The surface this binder covers is mostly helical, a mix of nonpolar and charged side chains with a few loop residues alongside. It belongs to a DUF4375 domain-containing protein from Bacillales.

Target sequence: MALAVMNKREFDSLEDERLGWACMEPTFSQIRAKDMAVKAKVISELSEGQRALCMFKVFYGHAKNSEMEYYGWITHLLQNPDMWAGVMNGLSFFGDVDMSRLLEETKEVLETRNRRLGLEWKDAAITDLDRDKELHAEVEQLYRRFQQISPASLKAIAAHIRANADEFVRFEEDSFEV

Starting minibinder, 74 residues: MPKLSLLAQLARARFRRRRDEDDEEDEEEAEEEAEEFEQEEKEIEEKVRRLAEEMGIPPPVAALIFALSMFYEF

Predicted starting complex, target first:
Amino acid sequence: MALAVMNKREFDSLEDERLGWACMEPTFSQIRAKDMAVKAKVISELSEGQRALCMFKVFYGHAKNSEMEYYGWITHLLQNPDMWAGVMNGLSFFGDVDMSRLLEETKEVLETRNRRLGLEWKDAAITDLDRDKELHAEVEQLYRRFQQISPASLKAIAAHIRANADEFVRFEEDSFEV
Amino acid sequence: MPKLSLLAQLARARFRRRRDEDDEEDEEEAEEEAEEFEQEEKEIEEKVRRLAEEMGIPPPVAALIFALSMFYEF
Repeated sequence: MALAVMNKREFDSLEDERLGWACMEPTFSQIRAKDMAVKAKVISELSEGQRALCMFKVFYGHAKNSEMEYYGWITHLLQNPDMWAGVMNGLSFFGDVDMSRLLEETKEVLETRNRRLGLEWKDAAITDLDRDKELHAEVEQLYRRFQQISPASLKAIAAHIRANADEFVRFEEDSFEV
Repeated sequence: MPKLSLLAQLARARFRRRRDEDDEEDEEEAEEEAEEFEQEEKEIEEKVRRLAEEMGIPPPVAALIFALSMFYEF
């Protein structure tokens, strides 16, 4: 049920990021608008690789859009230790040392600022990067490293999917055309 | 002073961008959706703990359920 359905030609031709999305979509379709018992069953039945993919996409799918979204979504993940742990465990599963190190550095930068200023995660605001030049400079540097590392992260995930295709995909024949 | 969490503020900005903010009705809808998102967010930590306990699953797995429901559907 959580397997993506596509033909082999499509699978082989998809770029790294699109392959990851295609493999995550069936899980989302099964849980969308369902009650919690159904969601829990679907998510509990995921393989470790499928869970790692889902956690990465939760992080990456939003953080990639802009420096502000990188800051905001990571701040949100840090407010929930289990979500943060899920993302970090997923990166470890794919052997993504560089992104793991970057996220730990981002966490340390933001925690150090919070301690220095007496802030909590809930104090974060969309205007923080505009109002705090030191924070902005630090986040900008981290976000540029995120952009530089991301292609390798996507490649590692795609490589895992291609090496373990039966964990993510059920192949079907091409549609008949006349 | 923002009254919404950072993530709710980002959700509002994202809804506006998606809907073309030239329409005042679309602006009002985006604000309503951001407020609903923030309400759901406020209870997530407790919901994760309760779900993990009730279903006998690891908290990171329970957190994934809520993360997918909130982030992907948004």

All structures and binding changes here are computed predictions, not experimental observations. Each design is made from, and compared with, the best so far, called the incumbent. At first this is the starting binder, which the model cannot place reliably on the target.

What does glutamate in place of Arg14 do, in the binder's first helix, where the arginine has no established partner?

Prediction: The design scores level with the start. Glu14 lies near the target's Glu69, a pairing of like charges unlikely to help docking.

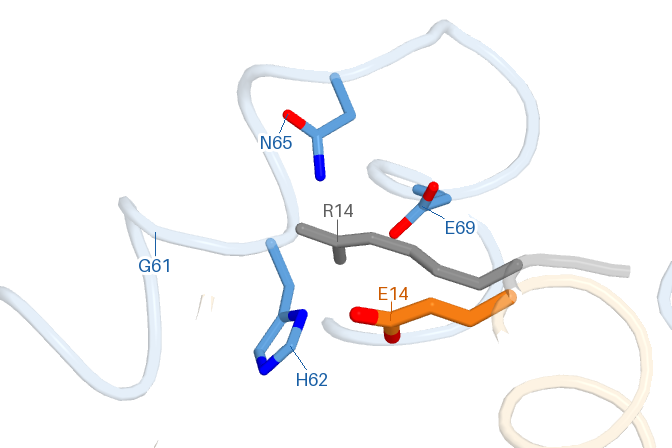
Glutamate in place of Arg14 near target His62 and Glu69, with the old side chain gray, the new one orange and target residues blue. Each close-up shows one of several predicted models, with close polar atoms joined by dashes; the discussion ignores those that don't recur across predictions.

How about glutamate in place of Phe71 and leucine in place of Tyr72, replacing two third-helix rings with no known contacts?

Prediction: Computed binding is essentially unchanged, and the binder's position stays uncertain.

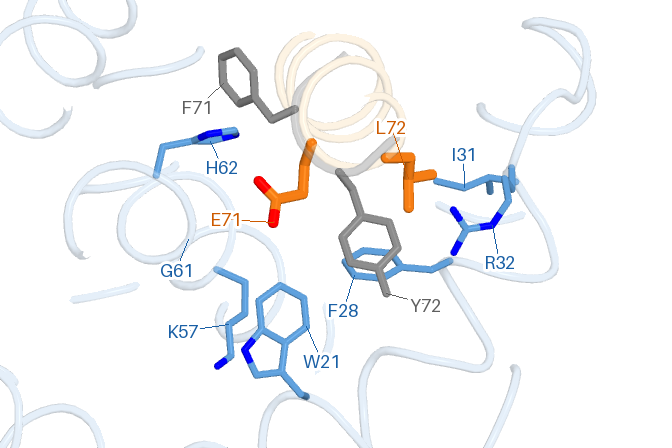
Glutamate in place of Phe71 and leucine in place of Tyr72, near target Phe28, Ile31 and His62.

What follows from phenylalanine in place of first-helix Leu10 and lysine in place of Phe71, neither with an assigned partner?

Prediction: The score hardly moves. Neither the added ring nor the positive charge comes with a dependable pose.

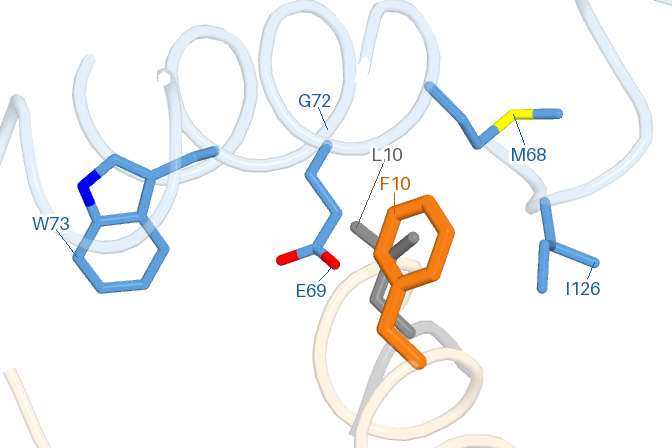
Phenylalanine in place of Leu10, near target Met68, Glu69 and Ile126.

Does it matter if methionine stands in place of Leu6 and of Glu73, two residues of unknown contacts near opposite ends of the binder?

Prediction: This design ties with the start, and its placement remains unresolved.

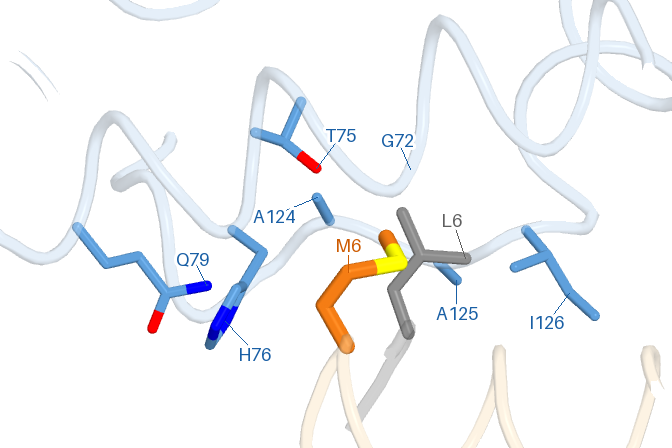
Methionine in place of Leu6, near target Thr75, His76 and Ile126.

What of alanine in place of Leu7, glycine in place of Arg17 and tyrosine in place of Ala67, all without defined contacts in the incumbent?

Prediction: The result is comparable by the score. Ala7 meets target Trp73 and His76, while Gly17 has no lasting partner. Tyr67 lies against target Met55, Val58, Leu77 and Met83 and hydrogen-bonds to the backbone of Phe59. Why these contacts bring no gain is unclear.

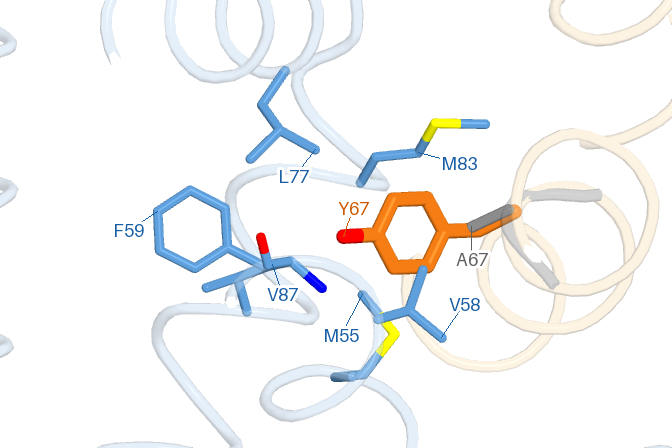
Tyrosine in place of Ala67, among target Met55, Val58, Phe59 and Met83.

What happens with isoleucine in place of Leu6 and threonine in place of third-helix Ser69, whose partners are likewise undetermined?

Prediction: The design scores above the start and becomes the incumbent. Ile6 nestles among target Gly72, Thr75, His76 and the loop-to-helix stretch Ala124 to Ile126, while Thr69 hydrogen-bonds to target Lys39. Both new side chains branch close to the backbone, which may help define the fit, but their contributions cannot be separated.

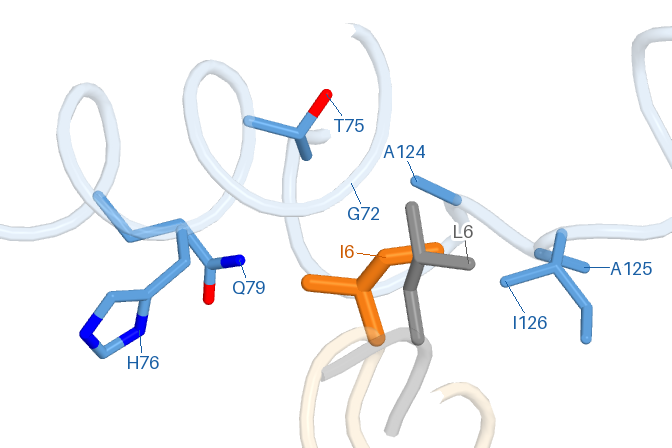
Isoleucine in place of Leu6, beside target Gly72, Thr75, His76 and Ile126.

How does the binder fare with glycine in place of Leu10, which rests on target Met68, Glu69, Gly72 and Ile126?

Prediction: Predicted binding is weaker, and the pose becomes unreliable. Glycine probably leaves that patch uncovered and may loosen the helix too.

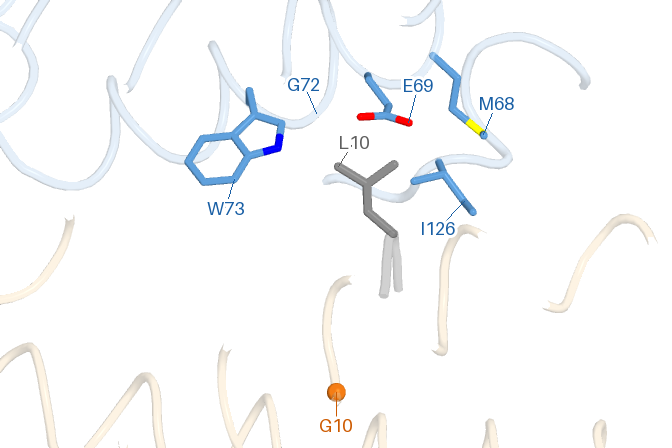
Glycine in place of Leu10, overlaid on the earlier pose near target Met68, Gly72 and Ile126.

What about tyrosine in place of Lys3, asparagine in place of Arg14 and leucine in place of Phe71? On the target, Lys3 hydrogen-bonds to the Asp123 backbone, Arg14 forms a salt bridge with Glu69, and Phe71 touches Trp21, Phe28, Val58, Gly61 and His62.

Prediction: The combination is inferior by the score and has no trustworthy placement. Three sites change together, so none can be blamed alone.

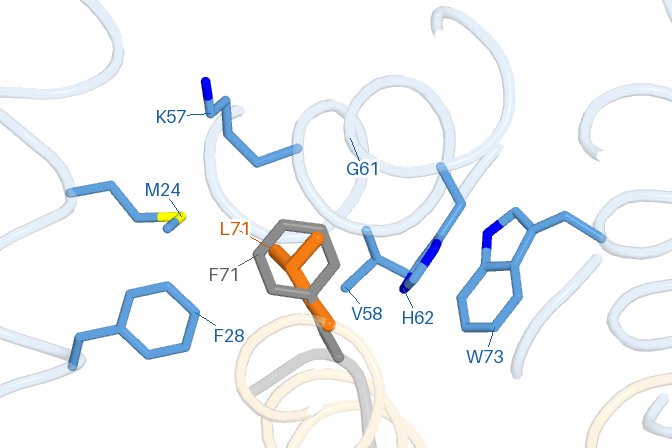
Leucine in place of Phe71, near target Phe28, Val58 and His62.

What comes of serine in place of Ile6 and arginine in place of Tyr72? The isoleucine sits between target His76 and Ile126, and the tyrosine leans on target Phe28 and Arg32.

Prediction: This scores below the incumbent, and docking turns uncertain. Serine may be too small and polar for its niche, and arginine could repel target Arg32. Either or both might be responsible.

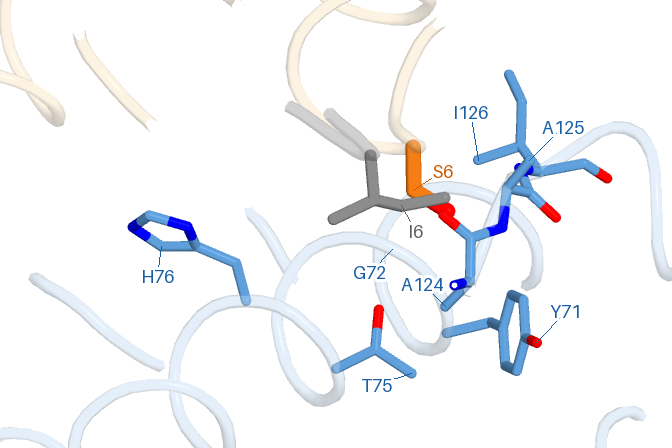
Serine in place of Ile6, near target Thr75, His76 and Ile126.

And leucine in place of Tyr72, with methionine in place of Phe74, the terminal residue lying against target His62 and Trp73?

Prediction: The pair is superior by the score and is carried forward. Leu72 keeps target Phe28 and trades Arg32 for Ile31, while Met74 retains both partners. The binder's Phe71 loses touch with Phe28. Leucine may suit this nonpolar spot better than tyrosine, though neither change is tested alone.

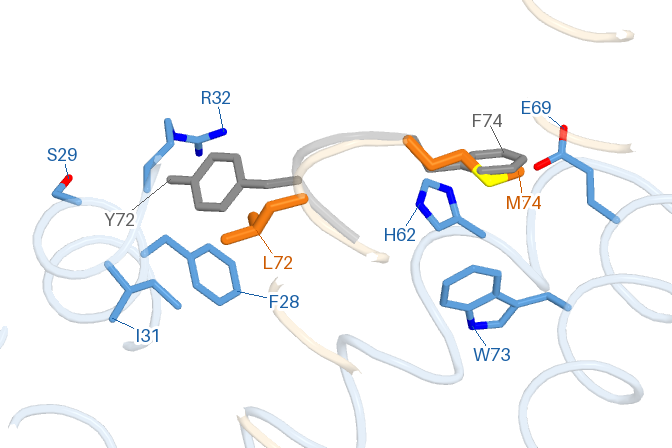
Leucine in place of Tyr72 and methionine in place of Phe74, near target Phe28, Ile31, His62 and Trp73.

What is the effect of leucine in place of third-helix Ile65, which contacts target Lys39, Ala40 and Ile43?

Prediction: Modelled binding is stronger, making this the incumbent. Leu65 keeps those neighbours and adds target Met36, which the binder's Lys47 and Val48 now also reach. Elsewhere, binder Ala13 gains target Met68, while binder Glu41 and Ile44 part from target His76 and Met83, respectively. Leucine branches farther from the backbone, which plausibly lets the helices settle around Met36.

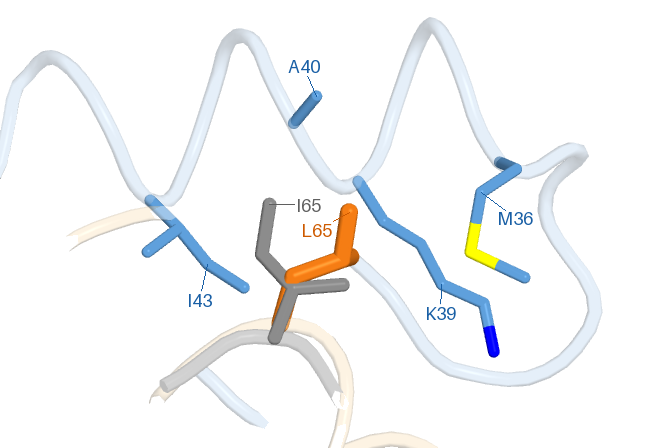
Leucine in place of Ile65, beside target Met36, Lys39, Ala40 and Ile43.

How does leucine in place of Gln9 perform? This first-helix glutamine hydrogen-bonds to the backbone of target Ala124 and Ile126 and touches Ala125.

Prediction: The design scores far below the incumbent, with no dependable pose. Leucine's side chain cannot hydrogen-bond, so it probably leaves those backbone groups without a partner.

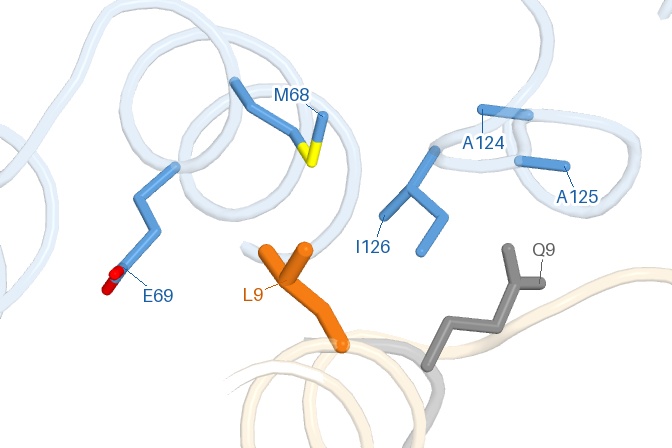
Leucine in place of Gln9, near target Ala124, Ala125 and Ile126.

What if arginine stands in place of Leu10, the residue covering target Met68, Glu69, Gly72 and Ile126?

Prediction: Predicted binding is much weaker, and the binder can no longer be placed reliably. Although Glu69 is close, burying a long, charged side chain in this largely nonpolar patch is probably costly.

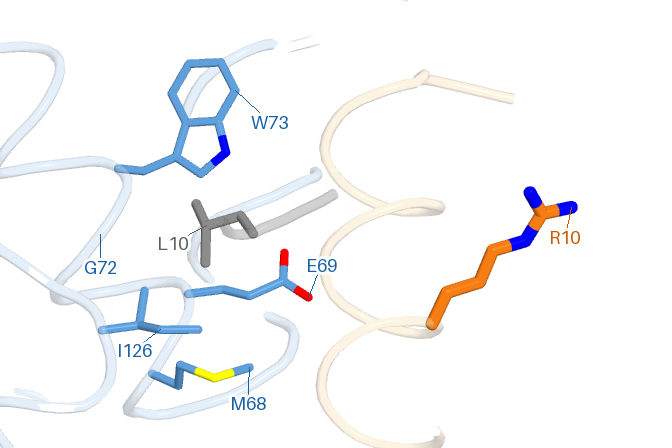
Arginine in place of Leu10, overlaid on the earlier pose near target Met68, Glu69 and Ile126.

How do lysine in place of Arg17, arginine in place of Pro59 and isoleucine in place of Leu65 work together? On the target, Arg17 pairs with Glu69, Pro59 only grazes Asp82, and Leu65 spans Met36, Lys39, Ala40 and Ile43.

Prediction: By the score, the design is inferior. Arg59 gains a salt bridge to target Asp82, but Lys17 holds no steady contact and Ile65 misses target Met36. Binder Leu10 and Ala13 also lose target Met68. Undoing the favorable leucine likely contributes, though the other changes may too.

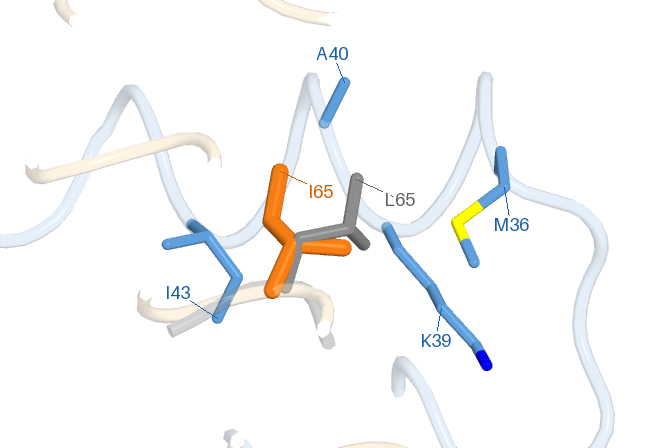
Isoleucine in place of Leu65, near target Met36, Lys39, Ala40 and Ile43.

What results from glutamine in place of second-helix Lys47, valine in place of Leu64 and glutamate in place of Phe71? On the target, Lys47 touches Met36; Leu64 meets Ile43, Arg51, Cys54 and Met55; and Phe71 meets Trp21, Phe28, Val58 and His62.

Prediction: This design scores above the incumbent and replaces it. Gln47 and Val64 keep the same partners, while Glu71 retains target Phe28 and His62, with a hydrogen bond to the histidine. Binder Ala63 gains target Met55, and binder Leu68 loses target Ile43. The smaller valine may let the helix sit closer, or the polar glutamate may suit His62, but credit belongs to the set.

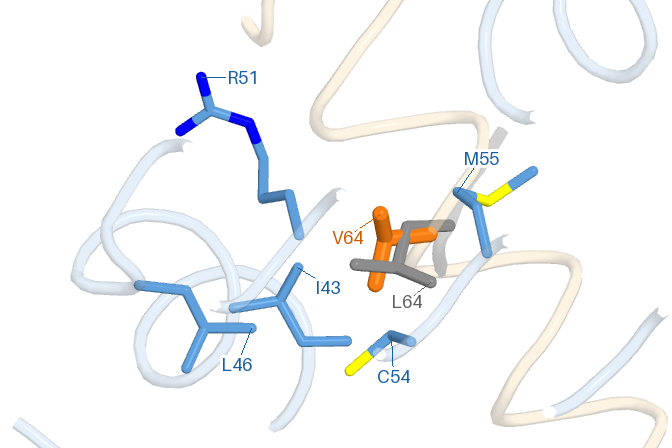
Valine in place of Leu64, among target Ile43, Arg51, Cys54 and Met55.

What does glutamate in place of Arg14 do here, where the arginine hydrogen-bonds to target His62 and forms a salt bridge with Glu69?

Prediction: The two designs score about equally, and the incumbent stays. Glu14 makes no persistent contact, suggesting that the arginine's interactions add little, perhaps because water competes for them.

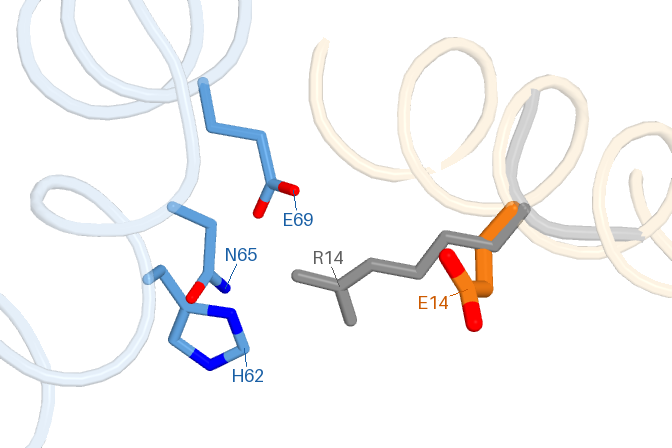
Glutamate in place of Arg14, near target His62, Asn65 and Glu69.

The best design overall carries Ile6, Gln47, Val64, Leu65, Thr69, Glu71, Leu72 and Met74. It scores far above the start, and its interface is modelled with confidence.

Final sequence: MPKLSILAQLARARFRRRRDEDDEEDEEEAEEEAEEFEQEEKEIEEQVRRLAEEMGIPPPVAAVLFALTMELEM

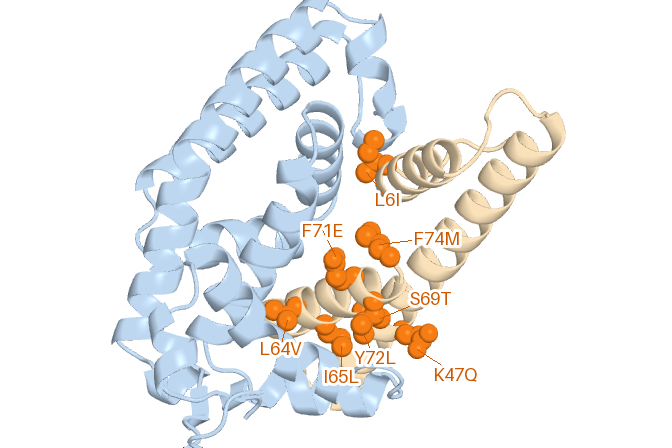
The final complex, with the target pale blue, the binder pale orange and side chains that differ from the start as orange spheres.

The predictions favor two main areas of contact. In the binder's first helix, Gln9 supplies hydrogen bonds to the target backbone at Ala124 and Ile126, flanked by nonpolar Ile6 and Leu10. Leucine at position 9 and glycine or arginine at position 10 are best avoided. Arg14 is replaceable despite its salt bridge.

In the binder's third helix, the predictions favor aliphatic side chains: Val64 by target Cys54 and Met55, leucine rather than isoleucine at position 65 to reach target Met36, and Leu68 and Leu72 against target Phe28 and Ile31. Glu71 offers a polar partner to target His62, and Met74 rests on target Trp73. Support for Ile6, Val64, Glu71, Leu72 and Met74 comes only from combined changes, as does the warning against serine at position 6 and arginine at position 72, and Leu68 is untested. Overall, the modelled target prefers well-fitted nonpolar side chains and hydrogen bonds to its backbone over added salt bridges.